The target is a CoA-binding protein from Bacteroidota.

Target sequence: MKNTLIVGATPNEDRYANKAAKRLVDAGHTIIPFGIKKGIVCGKKIINLWENFQDIHTVTLYVGPGRQKEYIKKIIEIKPERVIFNPGTENPDFKLQLEKAGIAYEESCTLVLLSLNKY

Starting nanobody, numbered sequentially along its chain: QVQLQESGGGLVQPGGSLTLSCAASGYIESIFIVGWFRQAPGKENEGVAAIDVKKGTATYADSVKGRFTISRDNAKDTVYLRMNSLKPEDTAIYYCASMNKDYRPPLFFDYWGQGTQVTVSS

The two are predicted to dock like this:
Amino acid sequence: MKNTLIVGATPNEDRYANKAAKRLVDAGHTIIPFGIKKGIVCGKKIINLWENFQDIHTVTLYVGPGRQKEYIKKIIEIKPERVIFNPGTENPDFKLQLEKAGIAYEESCTLVLLSLNKY
Amino acid sequence: QVQLQESGGGLVQPGGSLTLSCAASGYIESIFIVGWFRQAPGKENEGVAAIDVKKGTATYADSVKGRFTISRDNAKDTVYLRMNSLKPEDTAIYYCASMNKDYRPPLFFDYWGQGTQVTVSS
């Protein structure tokens, strides 16, 4: 079980961030949905204000590089085991900062990882 | 709309090789991931390999890693699955499927091919 912070969560079921949340829960992982949109994801209210999240194994990014800037230091401070850059979220500066902090990352699709049992 | 058509299946002996093709047509600019899945008789559908068609980055299930190679030819709008060192447990119907970048349907993989049979028998 890998407790997962979803940055860019949305209640819109047509978006891959929402589909990823459902698939993560179906695979036995816990999720923390975070983002600017209001709503419910897998029975959890989307958290709209950054917290000092505890026991985060994986951060999966569903926001573009521009919106990532305010989260880089915050994500590093929670010290996840890894950060996943889903397609369209790749950020060279963020990757460099993760390397300096000793935090693993990958440029992968969360849904693909789940479908291949590679999450 | 996207249409996917698999080809290249057949009967092969253990240790043999096959290459499957997944030809895409329609609104192909929206495709960002193509994946191969397989379903053996009486078993659940399982993921085999996937490729990011823009970057060329490939991911493999552990059961096929080192034996199968997924690749793309964007000039032909085709994704390939080269299968080497085939085993009887690789026997299945193989499907290709796509994930699309454009906002769209609620399903995990949006479009699916009709499937191609691969049989590995002594």
């Amino acid at each position: 079980m890998k407790n997962t912070l979803i940055v860019g969560a949305t209640p819109n079921e047509d978006r891959y961030a929402n589909k990823a949340a459902k698939r993560l829960v179906d695979a036995g992982h816990t999720i923390i949905p975070f983002g600017i949109k209001k709503g419910i994801v897998c029975g959890k209210k989307i958290i709209n204000l950054w917290e000092n999240f505890q026991d985060i194994h994986t951060v999966t990014l569903y926001v573009g590089p521009g919106r990532q800037k305010e989260y880089i230091k915050k994500i590093i401070e929670i010290k996840p085991e890894r950060v996943i850059f889903n397609p369209g979220t790749e950020n060279p500066d963020f990757k460099l900062q993760l390397e300096k902090a000793g935090i693993a990352y990958e440029e992968s699709c969360t849904l693909v990882l789940l479908s291949l049992n590679k999450y | 709309q996207v249409q996917l058509q698999e080809s290249g299946g057949g009967l092969v002996q253990p240790g043999g090789s096959l290459t499957l093709s997944c030809a895409a047509s329609g609104y192909i600019e929206s495709i960002f991931i193509v994946g191969w899945f397989r379903q053996a008789p009486g078993k659940e559908n399982e993921g085999v390999a996937a490729i990011d068609v823009k970057k060329g980055t490939a991911t493999y299930a552990d059961s096929v890693k080192g034996r199968f190679t997924i690749s793309r030819d964007n000039a032909k709008d085709t994704v390939y699955l080269r299968m080497n060192s085939l085993k009887p447990e690789d026997t299945a119907i193989y499907y290709c499927a796509s994930m699309n970048k454009d906002y769209r349907p609620p399903l995990f993989f949006d479009y699916w091919g009709q499937g191609t049979q691969v049989t590995v028998s002594s």

Nothing here is measured in a lab: every structure and every effect is a computed prediction.

## Step 1: Position 107

The starting nanobody is our first incumbent, the best design so far. The mutation is L to N at position 107, in CDR3, where the backbone hydrogen-bonds to target K19. Against the target, this variant is predicted to perform on par with the incumbent, which stays. N107 keeps the bond, plausibly because a backbone contact depends little on the side chain.

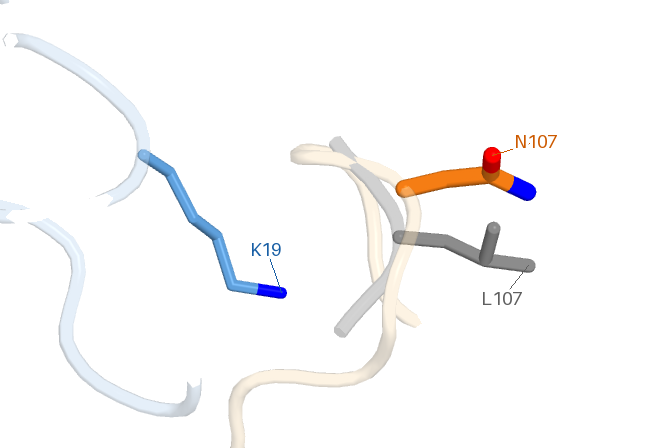
L to N at position 107 beside target K19, with the old side chain gray, the new one orange and the target blue. Here and below, any dashes link polar atoms that lie close in one sampled model; the text follows the consensus of the predictions, so the two can differ.

## Step 2: Positions 104 and 105

Two mutations come together: R to L at position 104 and P to L at position 105. R104 grazes target D14, and the P105 backbone hydrogen-bonds to target K19. In this variant, the modelled hold on the target is weaker than the incumbent's. No reliable pose emerges, so the new contacts are unknown. Losing proline's rigidity may unsettle the loop, but either mutation could be responsible.

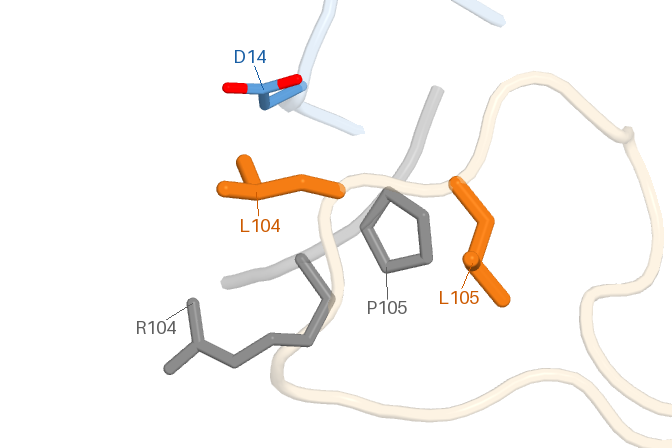
R to L at position 104 and P to L at position 105, with target D14.

## Step 3: Positions 32 and 107

Next come F to H at position 32 and L to T at position 107. F32, in CDR1, rests against target Y16 and P87, while L107 has its backbone bond to target K19. Predicted affinity falls relative to the incumbent. The binder cannot be placed with confidence. Since position 107 tolerates asparagine, suspicion leans toward the more polar ring at 32, though neither change is tested alone.

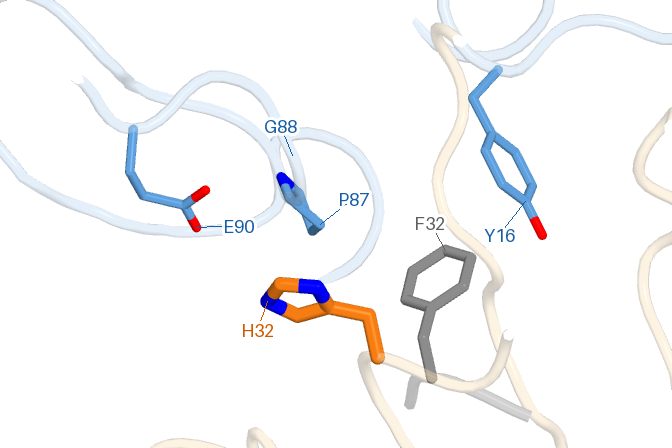
F to H at position 32, with target Y16, P87, G88 and E90.

## Step 4: Positions 59 and 103

This step combines T to S at position 59 with Y to L at position 103. T59, in CDR2, contacts target L116; Y103 hydrogen-bonds to target N12 and lies against D14 and R15. Computed binding is essentially unaltered, and the incumbent stays. S59 only brushes L116, L103 has no stable partner, and binder F108 leaves target R23. The contacts do not explain why these losses cost so little.

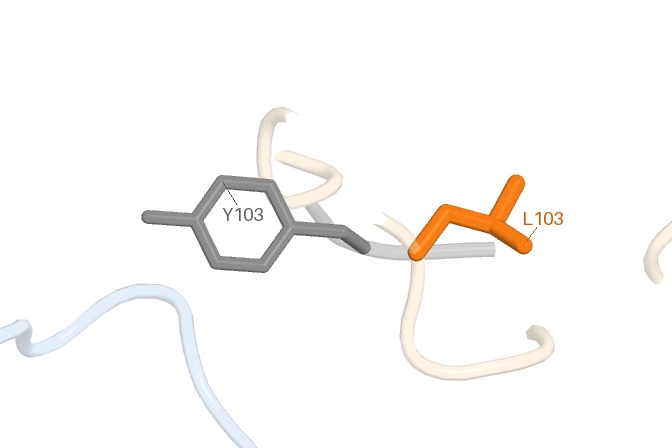
Y to L at position 103, with the old binder overlaid on the new pose and no target residue near enough to draw.

## Step 5: Position 50

The mutation is A to L at position 50, in CDR2, where alanine's methyl group meets target V112. The variant is predicted to perform far worse than the incumbent. It yields no trustworthy pose, but the loss belongs to this one change. The likely reason is steric: a snug site for a methyl group may have no room for leucine.

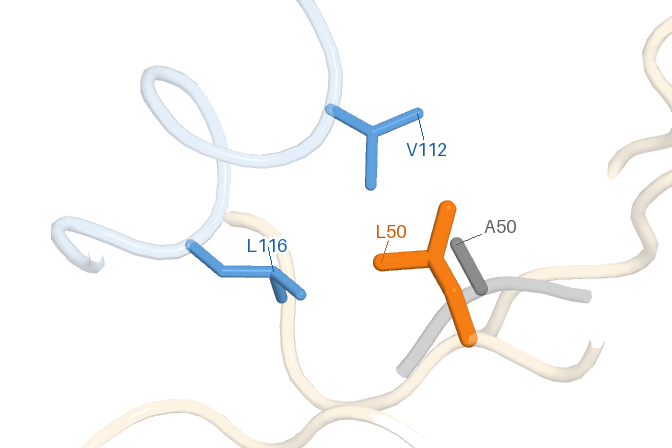
A to L at position 50, with target V112 and L116.

## Step 6: Positions 104 and 108

Here we have R to K at position 104 and F to D at position 108. R104 skims target D14, whereas F108 lies against target R23, L111 and S115. The association is expected to be weaker than the incumbent's. K104 finds no lasting contact, D108 scarcely reaches L111, and binder Y103 comes away from target D14 and R15. Trading a broad nonpolar ring for a small charged group seems the likelier cause, as lysine preserves arginine's charge.

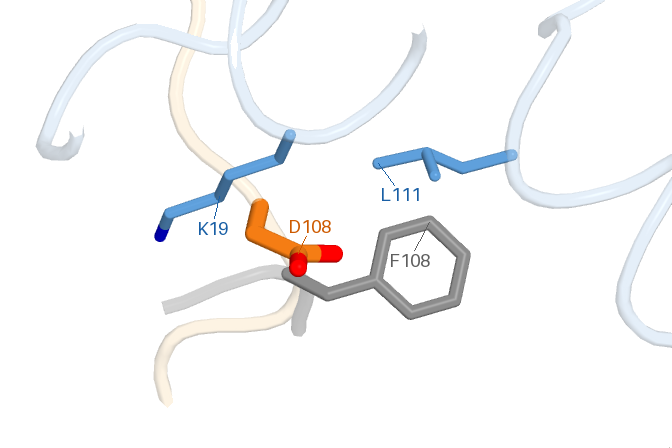
F to D at position 108, with target K19 and L111 and the old binder overlaid on the new pose.

## Step 7: Positions 50 and 108

Consider A to W at position 50 with F to Y at position 108. A50 touches target V112, and F108 touches target R23, L111 and S115. Predicted affinity drops far below the incumbent's. There is no dependable pose to inspect. Crowding by tryptophan would agree with step 5, although tyrosine's added hydroxyl may contribute.

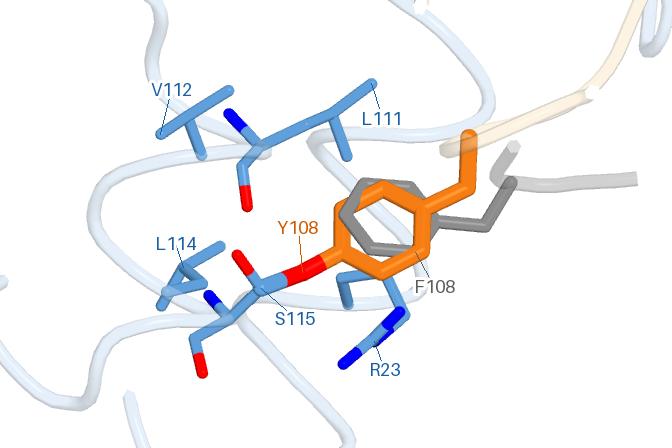
F to Y at position 108, with target R23, L111, V112, L114 and S115.

## Step 8: Position 106

The mutation is P to E at position 106, a CDR3 residue in faint contact with target K19. Computed binding is about the same, so the incumbent remains. Glutamate could in principle pair with that lysine, but E106 merely grazes target D14. Binder Y103 loses its packing against target D14 and R15, and binder L107 its bond to K19, suggesting that these contacts are dispensable here.

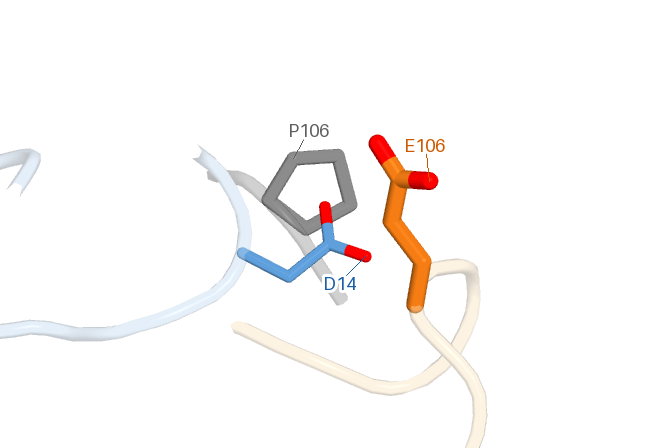
P to E at position 106, with target D14 and the old binder overlaid on the new pose.

## Step 9: Positions 104 and 108

Now R to E at position 104 accompanies F to Y at position 108. The arginine lightly touches target D14; the phenylalanine contacts target R23, L111 and S115. This variant is predicted to perform far worse than the incumbent. Its placement is uncertain. Repulsion between E104 and the acidic D14 is one possibility, but we cannot separate it from the tyrosine's effect.

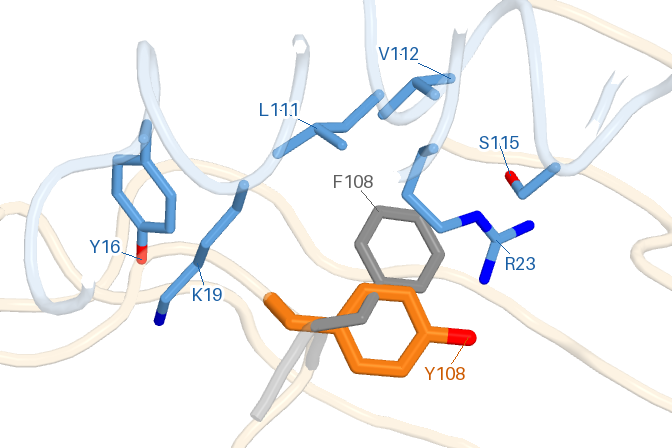
F to Y at position 108, overlaid on the incumbent's pose, with target residues including R23, L111 and S115.

## Step 10: Position 108

F to D at position 108 now appears alone, replacing the ring that meets target R23, L111 and S115. The modelled attachment is weaker than the incumbent's. D108 contacts R23 and forms a salt bridge with it, but no longer packs against L111 or S115. Binder K55, Y103 and L107 also lose contacts. Apparently the charge pair cannot repay these losses, and this mutation could account for step 6.

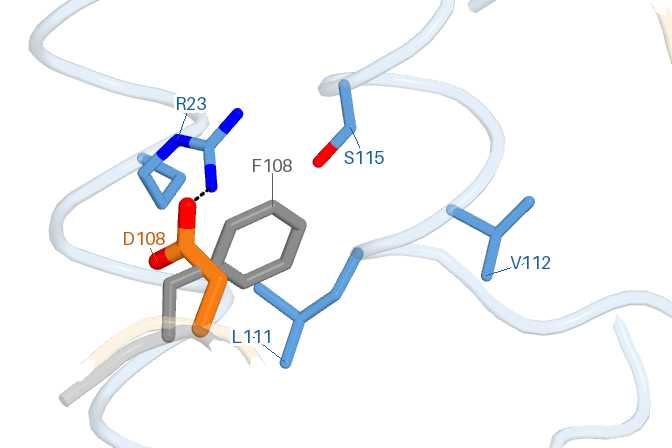
F to D at position 108, with target R23, L111, V112 and S115.

## Step 11: Positions 33 and 100

The mutations are I to P at position 33 and N to S at position 100. I33, in CDR1, sits against target C109 and V112; the N100 backbone hydrogen-bonds to target Y16. Expected affinity falls relative to the incumbent. No convincing pose results. Proline may reduce nonpolar contact and distort CDR1, though serine's share is unknown.

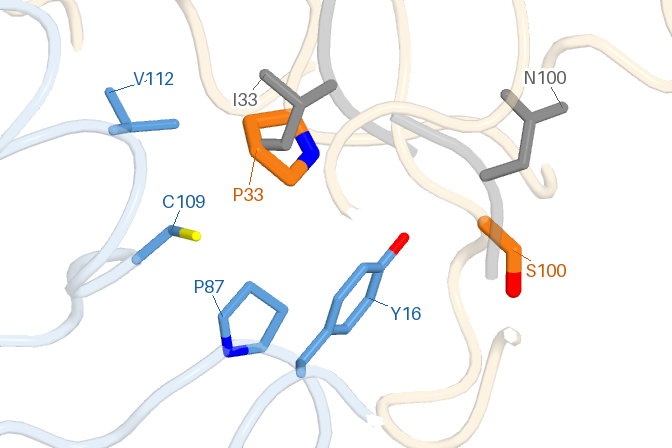
I to P at position 33 and N to S at position 100, with target Y16, P87, C109 and V112.

## Step 12: Positions 32 and 108

Take F to L at position 32 with F to Y at position 108. F32 contacts target Y16 and P87, and F108 contacts target R23, L111 and S115. Computed binding is weaker. L32 loses Y16 and hardly reaches P87, while Y108 keeps R23 and L111 but not S115. Binder Y103 and L107 lose contacts too. Together with step 3, this hints that position 32 prefers phenylalanine, without isolating the effect.

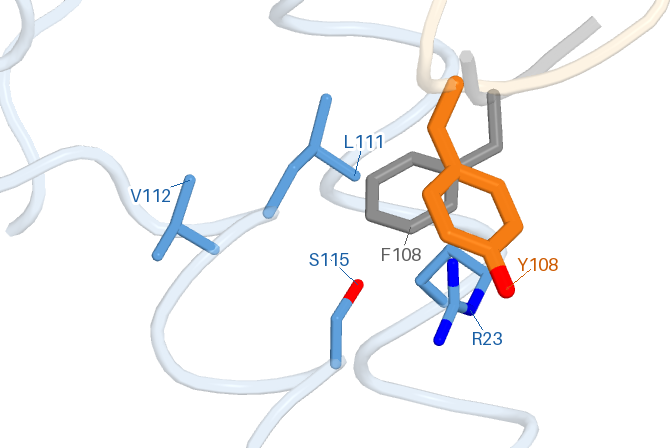
F to Y at position 108, with target R23, L111, V112 and S115.

## Step 13: Positions 50 and 99

This step pairs A to I at position 50 with M to V at position 99. A50 meets target V112, and M99, in CDR3, reaches target Y16, C109 and L111. The variant is predicted to perform far worse than the incumbent. Without a credible pose, we can only infer why: isoleucine may crowd position 50, and valine may lack methionine's reach.

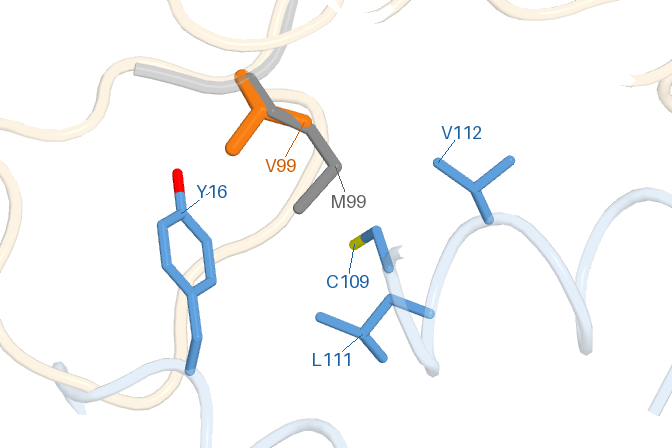
M to V at position 99, overlaid on the incumbent's pose, with target Y16, C109, L111 and V112.

## Step 14: Position 109

The mutation is F to W at position 109, where the binder's ring just brushes target V112. The predicted hold on the target is far stronger, and this variant becomes the incumbent.

W109 packs against target V112 and S115 and hydrogen-bonds to S115. The larger indole probably fills space that phenylalanine leaves open, and its NH offers a donor that phenylalanine lacks. Nearby, binder F108 takes over from M99 against target Y16, and binder Y103 loses its packing with target D14 and R15.

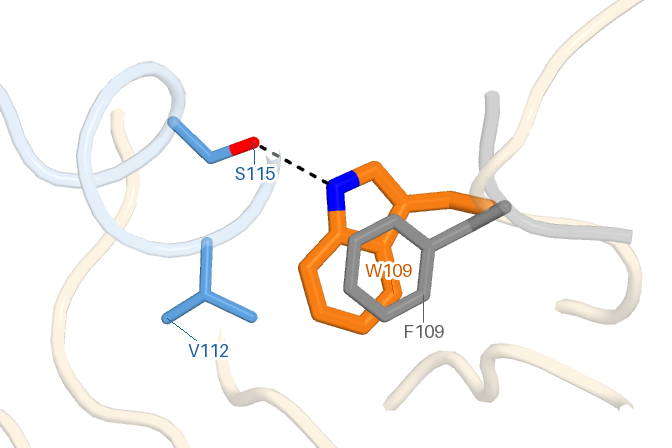
F to W at position 109, with target V112 and S115.

## Step 15: Positions 108 and 110

With W109 in place come F to G at position 108 and D to A at position 110. F108 now lies against target Y16, R23 and L111, while D110 only skims Y16. Predicted affinity rises, and both mutations join the incumbent.

The G108 backbone hydrogen-bonds to Y16, and A110 has no persistent contact. Binder Y103 gains hydrogen bonds to target D14 and R15, and binder T59 reaches target V112. Binder M99 loses target C109, and binder P105 its bond to target K19. Why might glycine differ from aspartate at 108? It may let the loop resettle without adding charge, and W109 may make the ring less necessary. The gain could also come from A110.

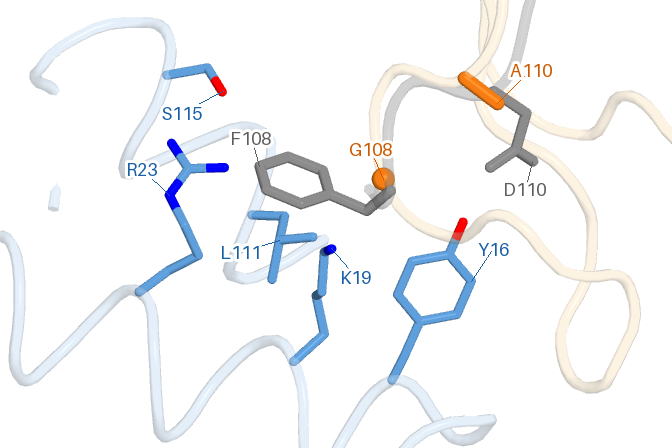
F to G at position 108 and D to A at position 110, with target Y16, K19, R23, L111 and S115.

## Step 16: Positions 104 and 105

Next are R to I at position 104 and P to G at position 105. In the incumbent, R104 has no stable partner on the target and P105 grazes target D14. Computed binding is tighter, so both mutations carry forward.

I104 nestles against target D14, R15, Y16 and K19, while G105 lightly touches K19. Binder M99 gains target C109 and V112, and the binder's L107 backbone bonds to target R23. Binder D102 loses its packing and salt bridge with R15, and binder T59 leaves V112. Isoleucine probably suits the Y16 ring and the carbon stretches of its charged neighbours. Yet the leucines of step 2 show that nonpolar character is no guarantee; shape, glycine's flexibility or the earlier mutations may matter.

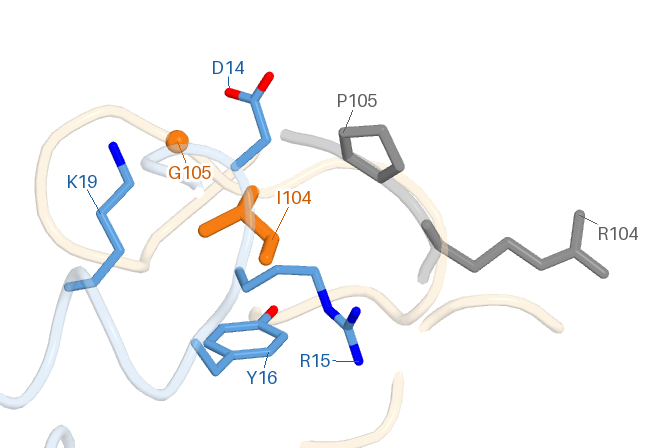
R to I at position 104 and P to G at position 105, with target D14, R15, Y16 and K19 and the old binder overlaid on the new pose.

## Step 17: Position 33

I to V at position 33 shortens a side chain that contacts target C109 and V112. The variant is predicted to perform on par with the incumbent, which keeps I33. V33 retains V112 but loses C109, suggesting that isoleucine's extra carbon contributes little.

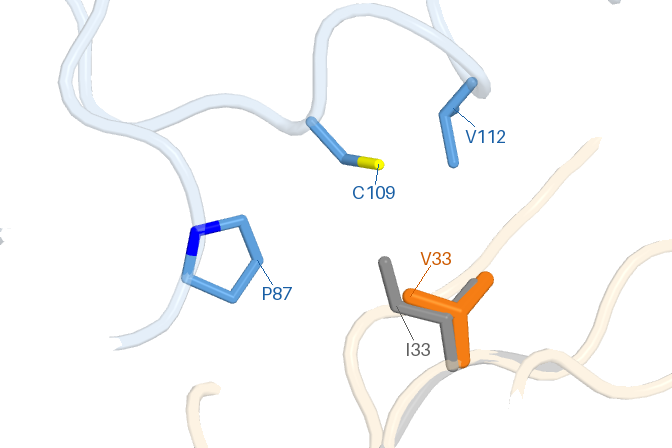
I to V at position 33, with target P87, C109 and V112.

## Step 18: Positions 100 and 104

The mutations are N to M at position 100 and I to Y at position 104. N100 bonds through its backbone to target Y16, and I104 contacts target D14, R15, Y16 and K19. The modelled association is far weaker than the incumbent's. M100 keeps the backbone bond, and Y104 loses only R15. Such modest changes do not explain so large a drop, and neither mutation can be singled out.

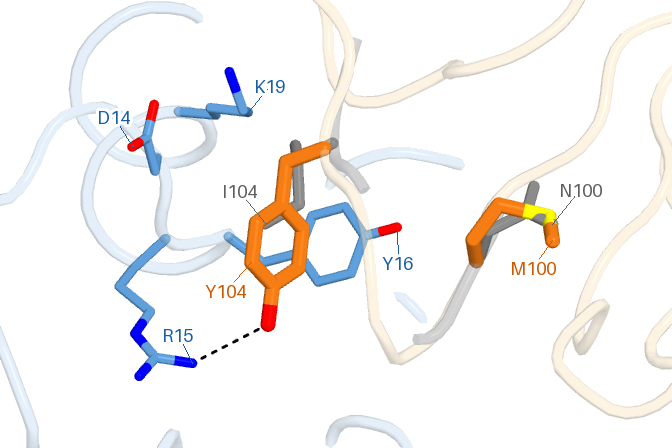
N to M at position 100 and I to Y at position 104, with target D14, R15, Y16 and K19.

## The resulting design

The overall best is the incumbent from step 16, predicted to bind far better than the start, with a confidently modelled interface. It carries I104, G105, G108, W109 and A110, all in CDR3.

Final sequence: QVQLQESGGGLVQPGGSLTLSCAASGYIESIFIVGWFRQAPGKENEGVAAIDVKKGTATYADSVKGRFTISRDNAKDTVYLRMNSLKPEDTAIYYCASMNKDYIGPLGWAYWGQGTQVTVSS

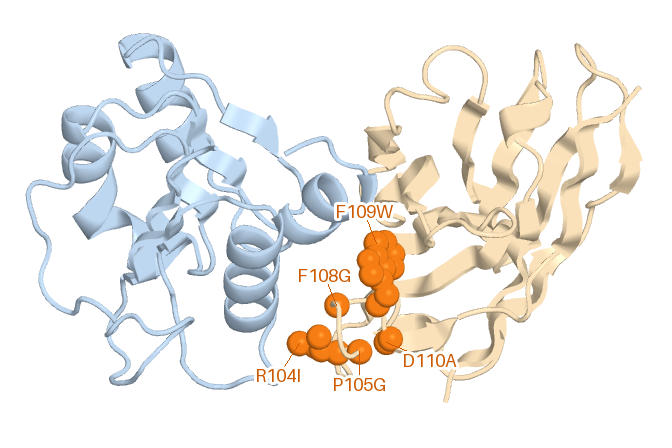
The final complex, with the target pale blue, the binder pale orange and side chains that differ from the start as orange spheres.

## What this target wants

The predictions favor close nonpolar packing around target V112, supplied by binder I33, A50, M99 and W109. Tryptophan at 109, which also hydrogen-bonds to target S115, is the only gain traced to a single mutation. Position 50 appears to need a small side chain, while 33 accepts isoleucine or valine.

Around target Y16, they favor phenylalanine at 32, the backbone bond from N100, and isoleucine at 104 together with glycine at 105. G108 and A110 are likewise supported only as a pair, with W109 present. The final model also has salt bridges from binder K55 to target E90 and E107 and from binder D62 to target K118, and framework residues F37 and G47 meet target S115, though no step tests these.

The predictions argue against bulk at 50 and, in the starting loop, aspartate at 108. Tyrosine at 108, proline at 33, and leucine, glutamate or tyrosine at 104 deserve caution, but each appears only alongside another mutation.